Side-chain swaps in a minibinder against bacterial SsrA-binding protein

Target: MSSIIQNKKAFFEYEVLDRFEAGIALVGTEVKSLRAGKVKIIEAFCRVTNDGQLELHQLDISPYEFGNQNNHDRSRVRKLLMKHSEIRKLGQMIKEKGLTLIPISMYFKRGKVKVEIALAKGKKLHDKRASLKEKDTQREIDRAIKGGG

Starting binder, 94 residues: ESEEELIEKLKNELQQILFEILEENEDEDEGEISEDEYKRLKKKYKKAIEDFGYTYLGSKIIYEDGIPSIYEVYVKTKNGNTYKVTVLFYFASQ

This is the structural model for those sequences.
């Protein structure tokens, strides 16, 4: 297994609840760019369509550089490949639990490109109680500094 | 649904069939399609196309650097129009 890219920022922004491996349908120029590491995954997300397709959106694979005007569209919607039963299960969990589906890594495995995707829940949204707690903690720090203790 | 939307649905089904056949084999010949896999793929493709009400006209595999890259499938729709449906292999070429 040979790593292509990891979405490290996703673990900072999301609580990962479950992980799945998917195939990905690619053209030859995209595979060449992936081997060169010319990919951006940080803005990418997945969705399950109403007709049961698993899609990868906003994955940026740079054009293959060697003057080839027959290159791919760098951010085209791409089909992810999993068993239909697994895709249905993902679609259900997203709807029922309000979860997000994001790609967290890409790698070569046994001659094939694979994408690890995650069911995830956002971390960045502060609830009102957490926000108020942070404000109170800041006041306590200020008092300790001023009072010496 | 438009004929273009139906062709896209067919493409997705053919892509899924390829994935399932390649993932079912325990064969370690990665980057190639065996004669048995090819025969099963062609048979499943013809059935899927006919179940859509379309006519299978033929197909061919396009190789890049000796590795299967694209499976071109030719179909005739109910309206008599001919489409080339392109199914992508996901093999790394080197």

The site on SsrA-binding protein takes in the stretch from Gly23 to Arg35, the segment from Lys79 to His84, and a hairpin from Phe108 to Lys114, with Gln53 nearby. It mixes hydrophobic side chains with several lysines and arginines. The binder meets it with its first helix, the loop after that helix, its third strand and its C-terminal tail. All structures and outcomes here are model predictions, and experiments might show something different. Each mutant is made from the best design so far, the incumbent, and compared with it. Swaps always refer to binder positions.

1. E30T underperforms in silico. In the loop after the first helix, the binder's Glu30 lies against the target's Arg110 and hydrogen-bonds to the backbone of Gly111. The threonine mutant cannot be placed on the target with confidence. Threonine is shorter and uncharged, so it probably offers neither the reach nor the attraction that glutamate has for this basic hairpin. The starting design remains the incumbent.

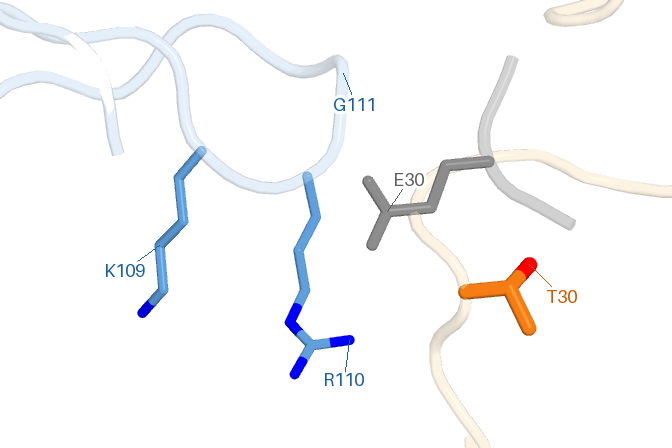
E30T laid onto the earlier pose, with the old side chain in gray, the new one in orange, and target residues Lys109, Arg110 and Gly111 in blue. These views use one predicted model apiece and draw its polar contacts as dashes; the description keeps to bonds found in a majority of the models.

2. A92G leaves the modelled interaction about as strong as before. Ala92, in the tail, rests against the target's Phe108 and Gly111 and shares a backbone hydrogen bond with Gly111. Glycine gives up the packing but keeps the bond. Elsewhere, the binder's Asp65 gains a salt bridge to target Lys32, and its Tyr90 touches target Ile24. Either the methyl group matters little or these gains offset its loss. The swap is not kept.

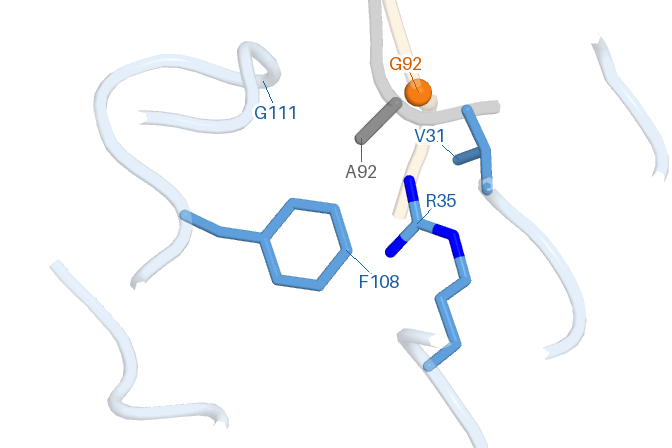
A92G with target residues Val31, Arg35, Phe108 and Gly111.

3. F91L makes no real difference to predicted binding. The tail's Phe91 leans on the target's Lys112, whereas leucine only grazes Val31, Gly111 and Lys112. The binder's Ser69 gains a hydrogen bond to the backbone of target Gly28 and its Tyr90 reaches Ile24, but its Glu23 loses a salt bridge to Lys112. The changes appear to cancel, and Phe91 stays.

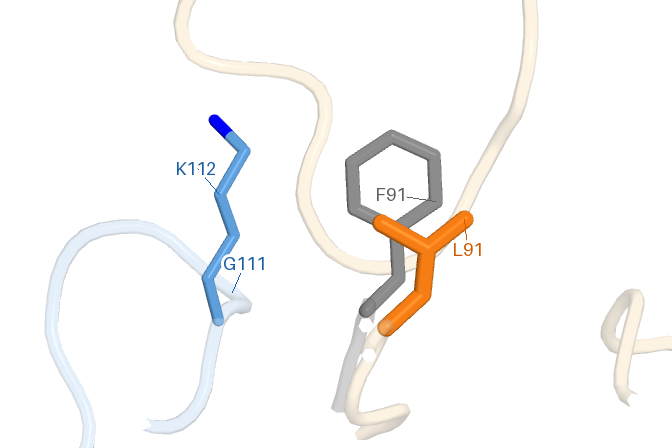
F91L beside the target's Gly111 and Lys112.

4. E20H is predicted to bind worse. Glu20, on the first helix, only brushes the target's His84, yet the histidine mutant has no reliable bound position. So faint a contact does not explain the result, though losing negative charge near a basic surface may contribute. The swap is dropped.

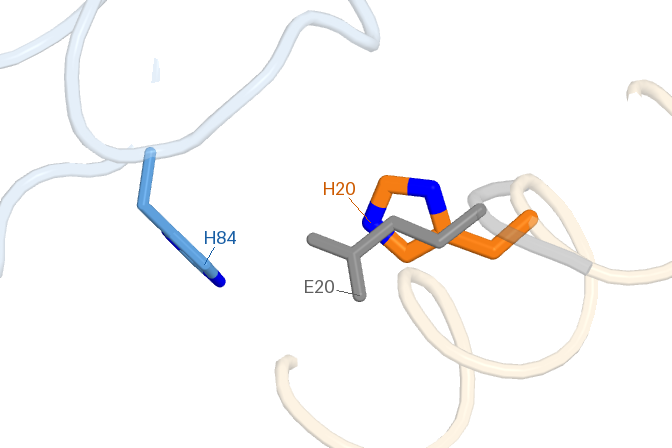
E20H next to the target's His84.

5. With Y90S, the modelled interface improves greatly. Tyr90, at the start of the tail, lies against the target's Leu81 and Lys112 and makes a backbone hydrogen bond with Val113. Serine trades these for hydrogen bonds to the backbone of Ile24 and Leu26, and also nestles against Leu26. Other binder residues gain contacts: Gln15 meets Leu81, Asp65 forms a salt bridge with Lys32, and the backbone of Ala92 bonds to Arg35. A small hydroxyl side chain can approach exposed main chain closely, and removing the ring probably lets the binder settle differently. This mutant becomes the incumbent.

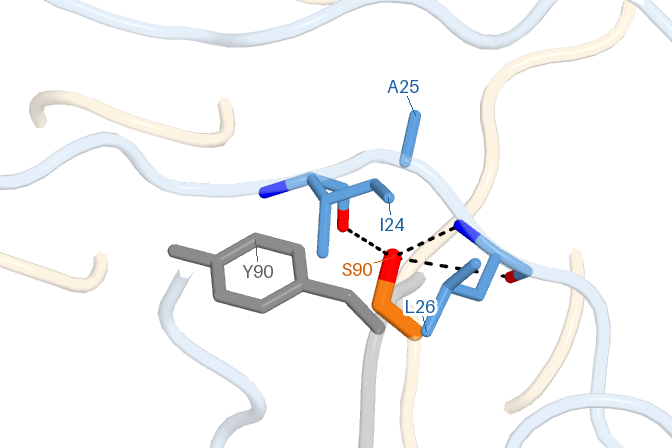
Y90S with target residues Ile24, Ala25 and Leu26, the old binder laid onto the new pose.

6. Q16R makes the modelled interaction much weaker. From the first helix, Gln16 hydrogen-bonds to the backbone of the target's Met82. Arginine loses that bond and simply lies against His84. The amide seems to have the right length and geometry for this backbone, while arginine is longer and brings positive charge close to the target's Lys83. Gln16 is retained.

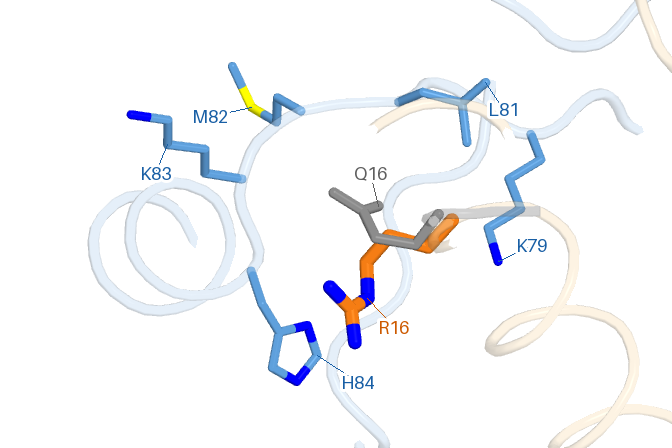
Q16R with the target's Lys79 and Leu81 through His84.

7. F91I is predicted to impair binding. In the incumbent, Phe91 makes only glancing contact with the target's Gly28, Val31 and Lys112, and isoleucine is similarly loose against Val31 and Gly111. The losses show up elsewhere, as the binder's Glu30 leaves Gly111 and Ala92 loses its backbone bond to Arg35. Since leucine was tolerated, albeit before Y90S, the trouble may be that isoleucine branches next to the backbone and shifts the tail. The incumbent stands.

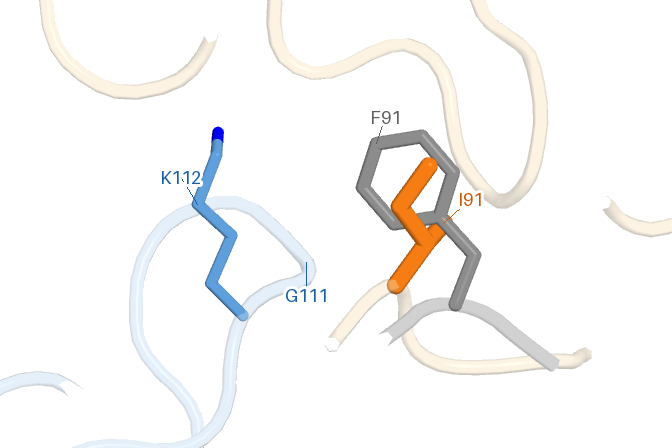
F91I alongside target residues Gly111 and Lys112.

8. E30A underperforms by a wide margin in silico. The binder's Glu30 now rests against the target's Gly111, and with alanine the model finds no dependable arrangement for the complex. As with threonine, a short neutral residue does not replace glutamate, which suggests that length, charge or both count here. The swap is discarded.

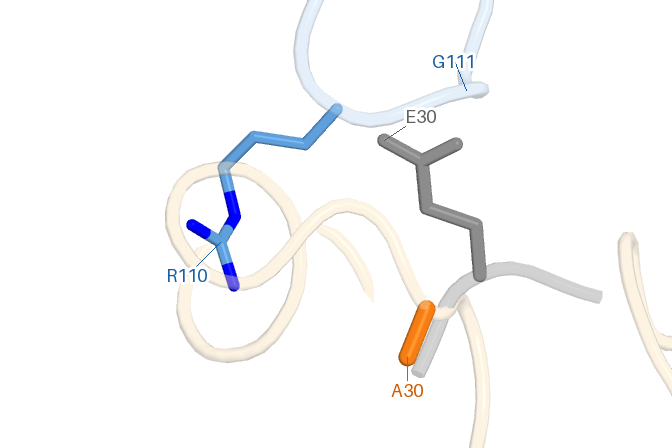
E30A laid onto the earlier pose, with the target's Arg110 and Gly111.

9. A92K is predicted to bind far worse. At this stage Ala92 sits against the target's Gly28, Val31 and Lys32, with its backbone bonded to Arg35. The lysine mutant's placement is uncertain. A spot that accepts alanine or glycine probably has little room for a long side chain, and the neighbouring basic residues would repel its charge. Ala92 stays.

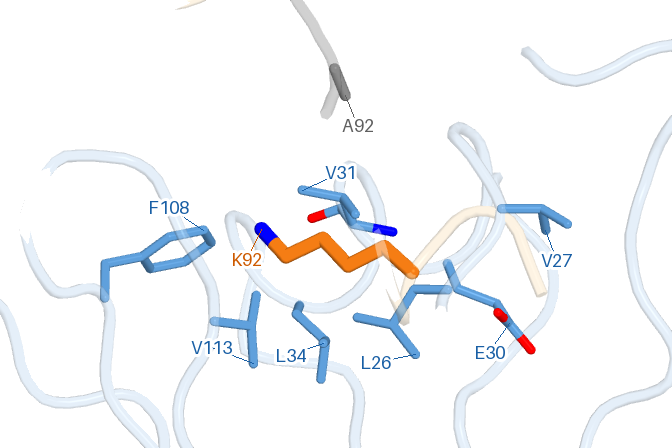
A92K laid onto the earlier pose, among target residues including Leu26, Val31, Leu34, Phe108 and Val113.

10. S93P outperforms the incumbent in silico. Near the end of the tail, Ser93 just skims the target's Lys32 and Arg35, whereas Pro93 makes a backbone hydrogen bond to Arg35. The binder's Ala92 gains contact with Lys112, though its Leu22 loses a backbone bond to that lysine. Proline restricts the main chain and may hold its carbonyl toward the arginine. The swap is carried forward with Y90S.

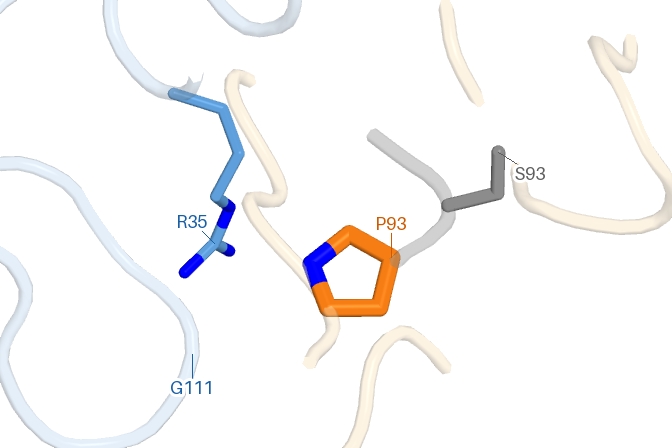
S93P with the target's Arg35 and Gly111, the old binder laid onto the new pose.

11. With I62K, the modelled interface deteriorates sharply. Ile62 lies on the binder's first strand and has no lasting contact with the target, yet the lysine mutant cannot be docked convincingly. Interface contacts do not account for this. Replacing a hydrophobic strand residue with a charged one may unsettle the binder's own fold. The incumbent is unchanged.

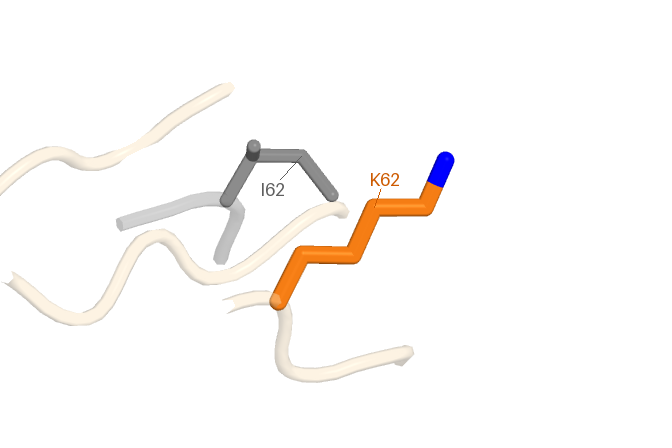
I62K laid onto the earlier pose, with no target residue near enough to be drawn.

12. The modelled interaction gets weaker with L88Y. Leu88, on the third strand, covers the target's Ala25, Leu26 and Val27. Tyrosine keeps Leu26 and Val27 but loses Ala25. A compact aliphatic side chain seems to fit this nonpolar stretch better than a long, flat ring with a polar tip. Leu88 remains.

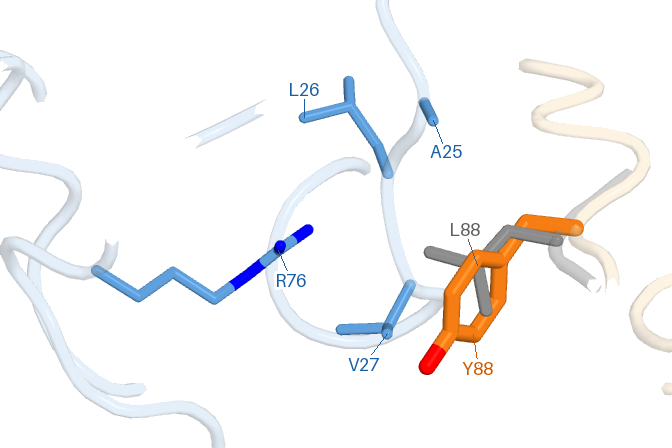
L88Y with target residues Ala25, Leu26, Val27 and Arg76.

13. Q15N is predicted to impair binding severely. Gln15 extends from the first helix to lie against the target's Ala25 and Lys79, and the asparagine mutant has no well-defined position on the target. The amide is preserved, so the missing methylene probably matters, through shorter reach or through asparagine's poorer fit in a helix. The swap is not adopted.

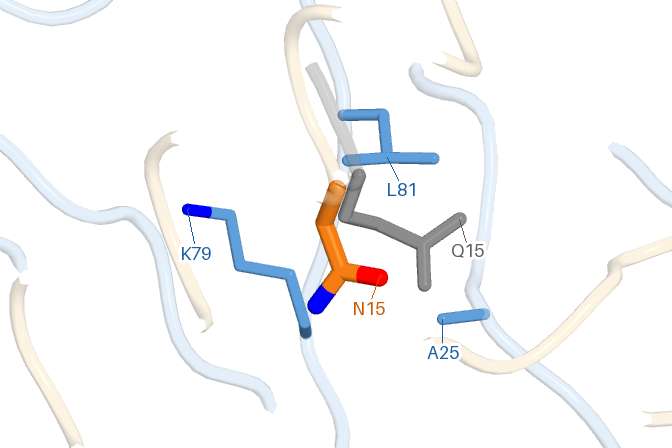
Q15N near the target's Ala25, Lys79 and Leu81.

14. N12L is predicted to bind much worse. Asn12, a helical turn earlier, sits against the target's Gln53. With leucine, the model is unsure where the binder belongs. A polar amide plausibly suits a glutamine neighbour better than a hydrocarbon does, although this modest contact hardly explains so large a drop. Asn12 is kept.

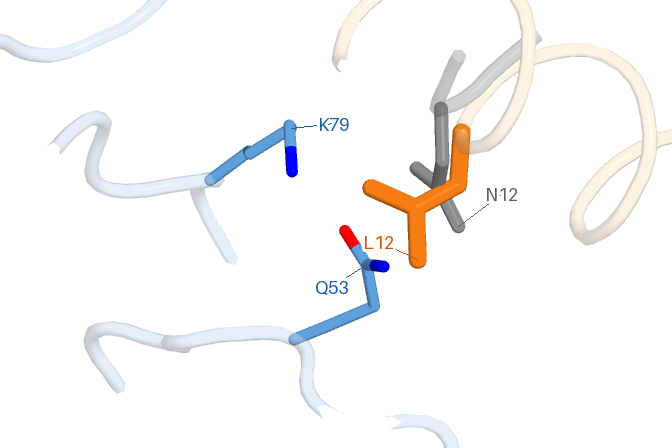
N12L laid onto the earlier pose, with target residues Gln53 and Lys79.

15. D29S weakens the modelled interaction markedly. Asp29, in the binder's acidic loop, lies against the target's Arg110, and the serine mutant yields no trustworthy complex. Together with the swaps at position 30, this suggests that the loop's negative charge helps position it by the basic hairpin, even without a defined salt bridge. The incumbent holds.

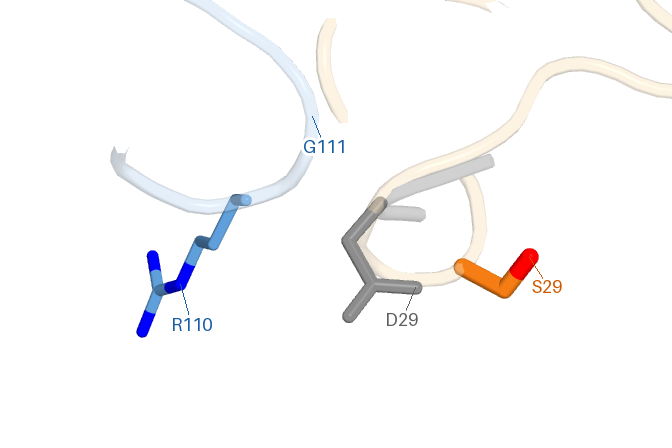
D29S laid onto the earlier pose, beside the target's Arg110 and Gly111.

16. Under E23F, the modelled interface deteriorates badly. The binder's Glu23, on the first helix, forms a salt bridge with the target's Lys114. Phenylalanine still touches that lysine but cannot pair with its charge, and packing alone appears a poor substitute. Glu23 stays.

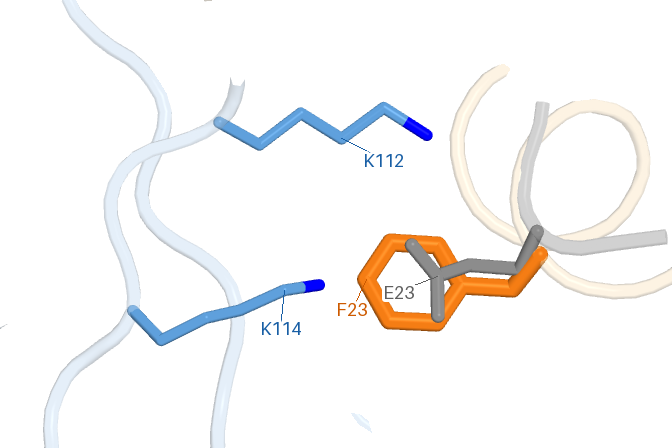
E23F with target residues Lys112 and Lys114.

17. A92L underperforms in silico. Ala92 now lies against the target's Phe108 and Lys112, with backbone hydrogen bonds to Arg35 and Gly111. Leucine keeps Phe108 and the Gly111 bond and adds packing against Val31, Arg35 and Gly111, while the binder's Pro93 picks up Lys32. However, position 92 loses its bond to Arg35 and its contact with Lys112. Taken with the glycine and lysine mutants, this suggests that bulk displaces the tail and that extra packing does not repay the cost. The swap is set aside.

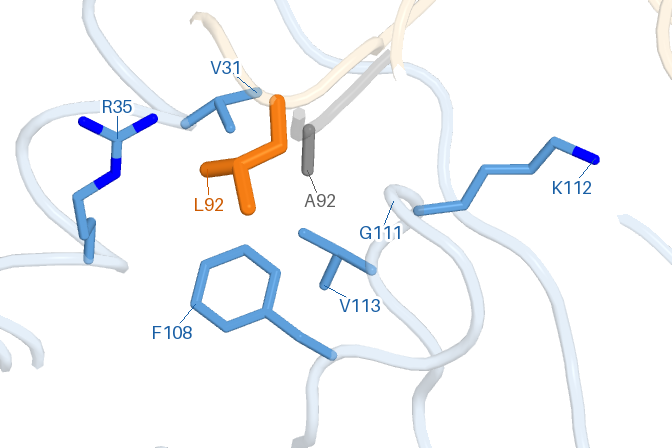
A92L among target residues including Val31, Arg35, Phe108, Gly111 and Lys112.

18. F19W is predicted to improve binding. Phe19, on the first helix, rests on the target's Leu81 and Met82, and tryptophan has the same partners. The contacts alone therefore do not explain the gain, though the larger ring may cover this hydrophobic patch more fully. The mutant becomes the incumbent.

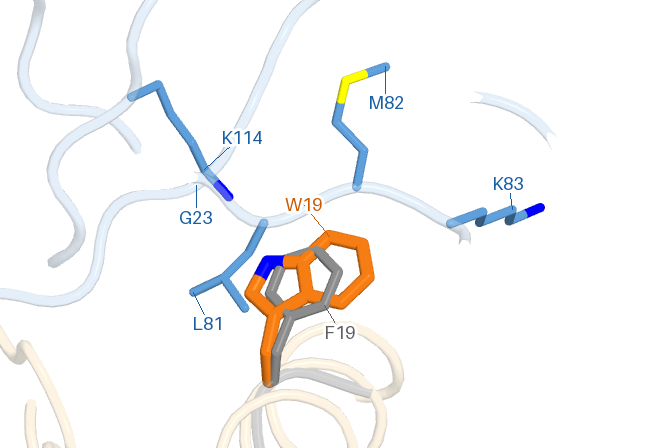
F19W with target residues Gly23, Leu81, Met82, Lys83 and Lys114.

The best design overall is F19W+Y90S+S93P. It is predicted to bind far better than the starting design, and its interface is modelled with confidence.

Final binder: ESEEELIEKLKNELQQILWEILEENEDEDEGEISEDEYKRLKKKYKKAIEDFGYTYLGSKIIYEDGIPSIYEVYVKTKNGNTYKVTVLFSFAPQ

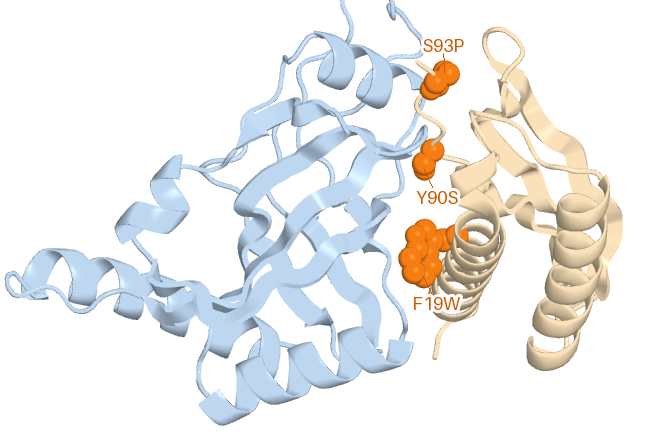
The whole final complex, with the target in pale blue, the binder in pale orange and the side chains that differ from the start as orange spheres.

Along the binder's first helix, the predictions favor polar amides around a large aromatic residue. Asn12 faces the target's Gln53, Gln15 reaches Ala25 and Lys79, Gln16 bonds to the backbone of Met82, and Trp19 covers Leu81 and Met82. On the third strand, they favor aliphatic Leu88 over the target's Ala25 to Val27.

Toward the target's basic residues, the predictions favor acids. The binder's Glu23 pairs with Lys114, and its Asp29 and Glu30 are best retained near the Arg110 turn. Its Asp65 also pairs with Lys32, although no swap tests that position.

In the tail, they favor small or constrained residues that allow backbone hydrogen bonds: Ser90 to the main chain of target Leu26, Ala92 to Gly111 and Arg35, and Pro93 to Arg35. Phe91 leans on Lys112, and leucine was tolerated there in the starting design.

The predictions argue against tyrosine at binder positions 88 and 90, isoleucine at 91, bulk at 92, a shorter side chain at 15 and leucine at 12. They also disfavor removing the tested acids, including Glu20, and adding positive charge at 16 or 92. Ile62 is best left alone, even though it makes no steady contact with the target.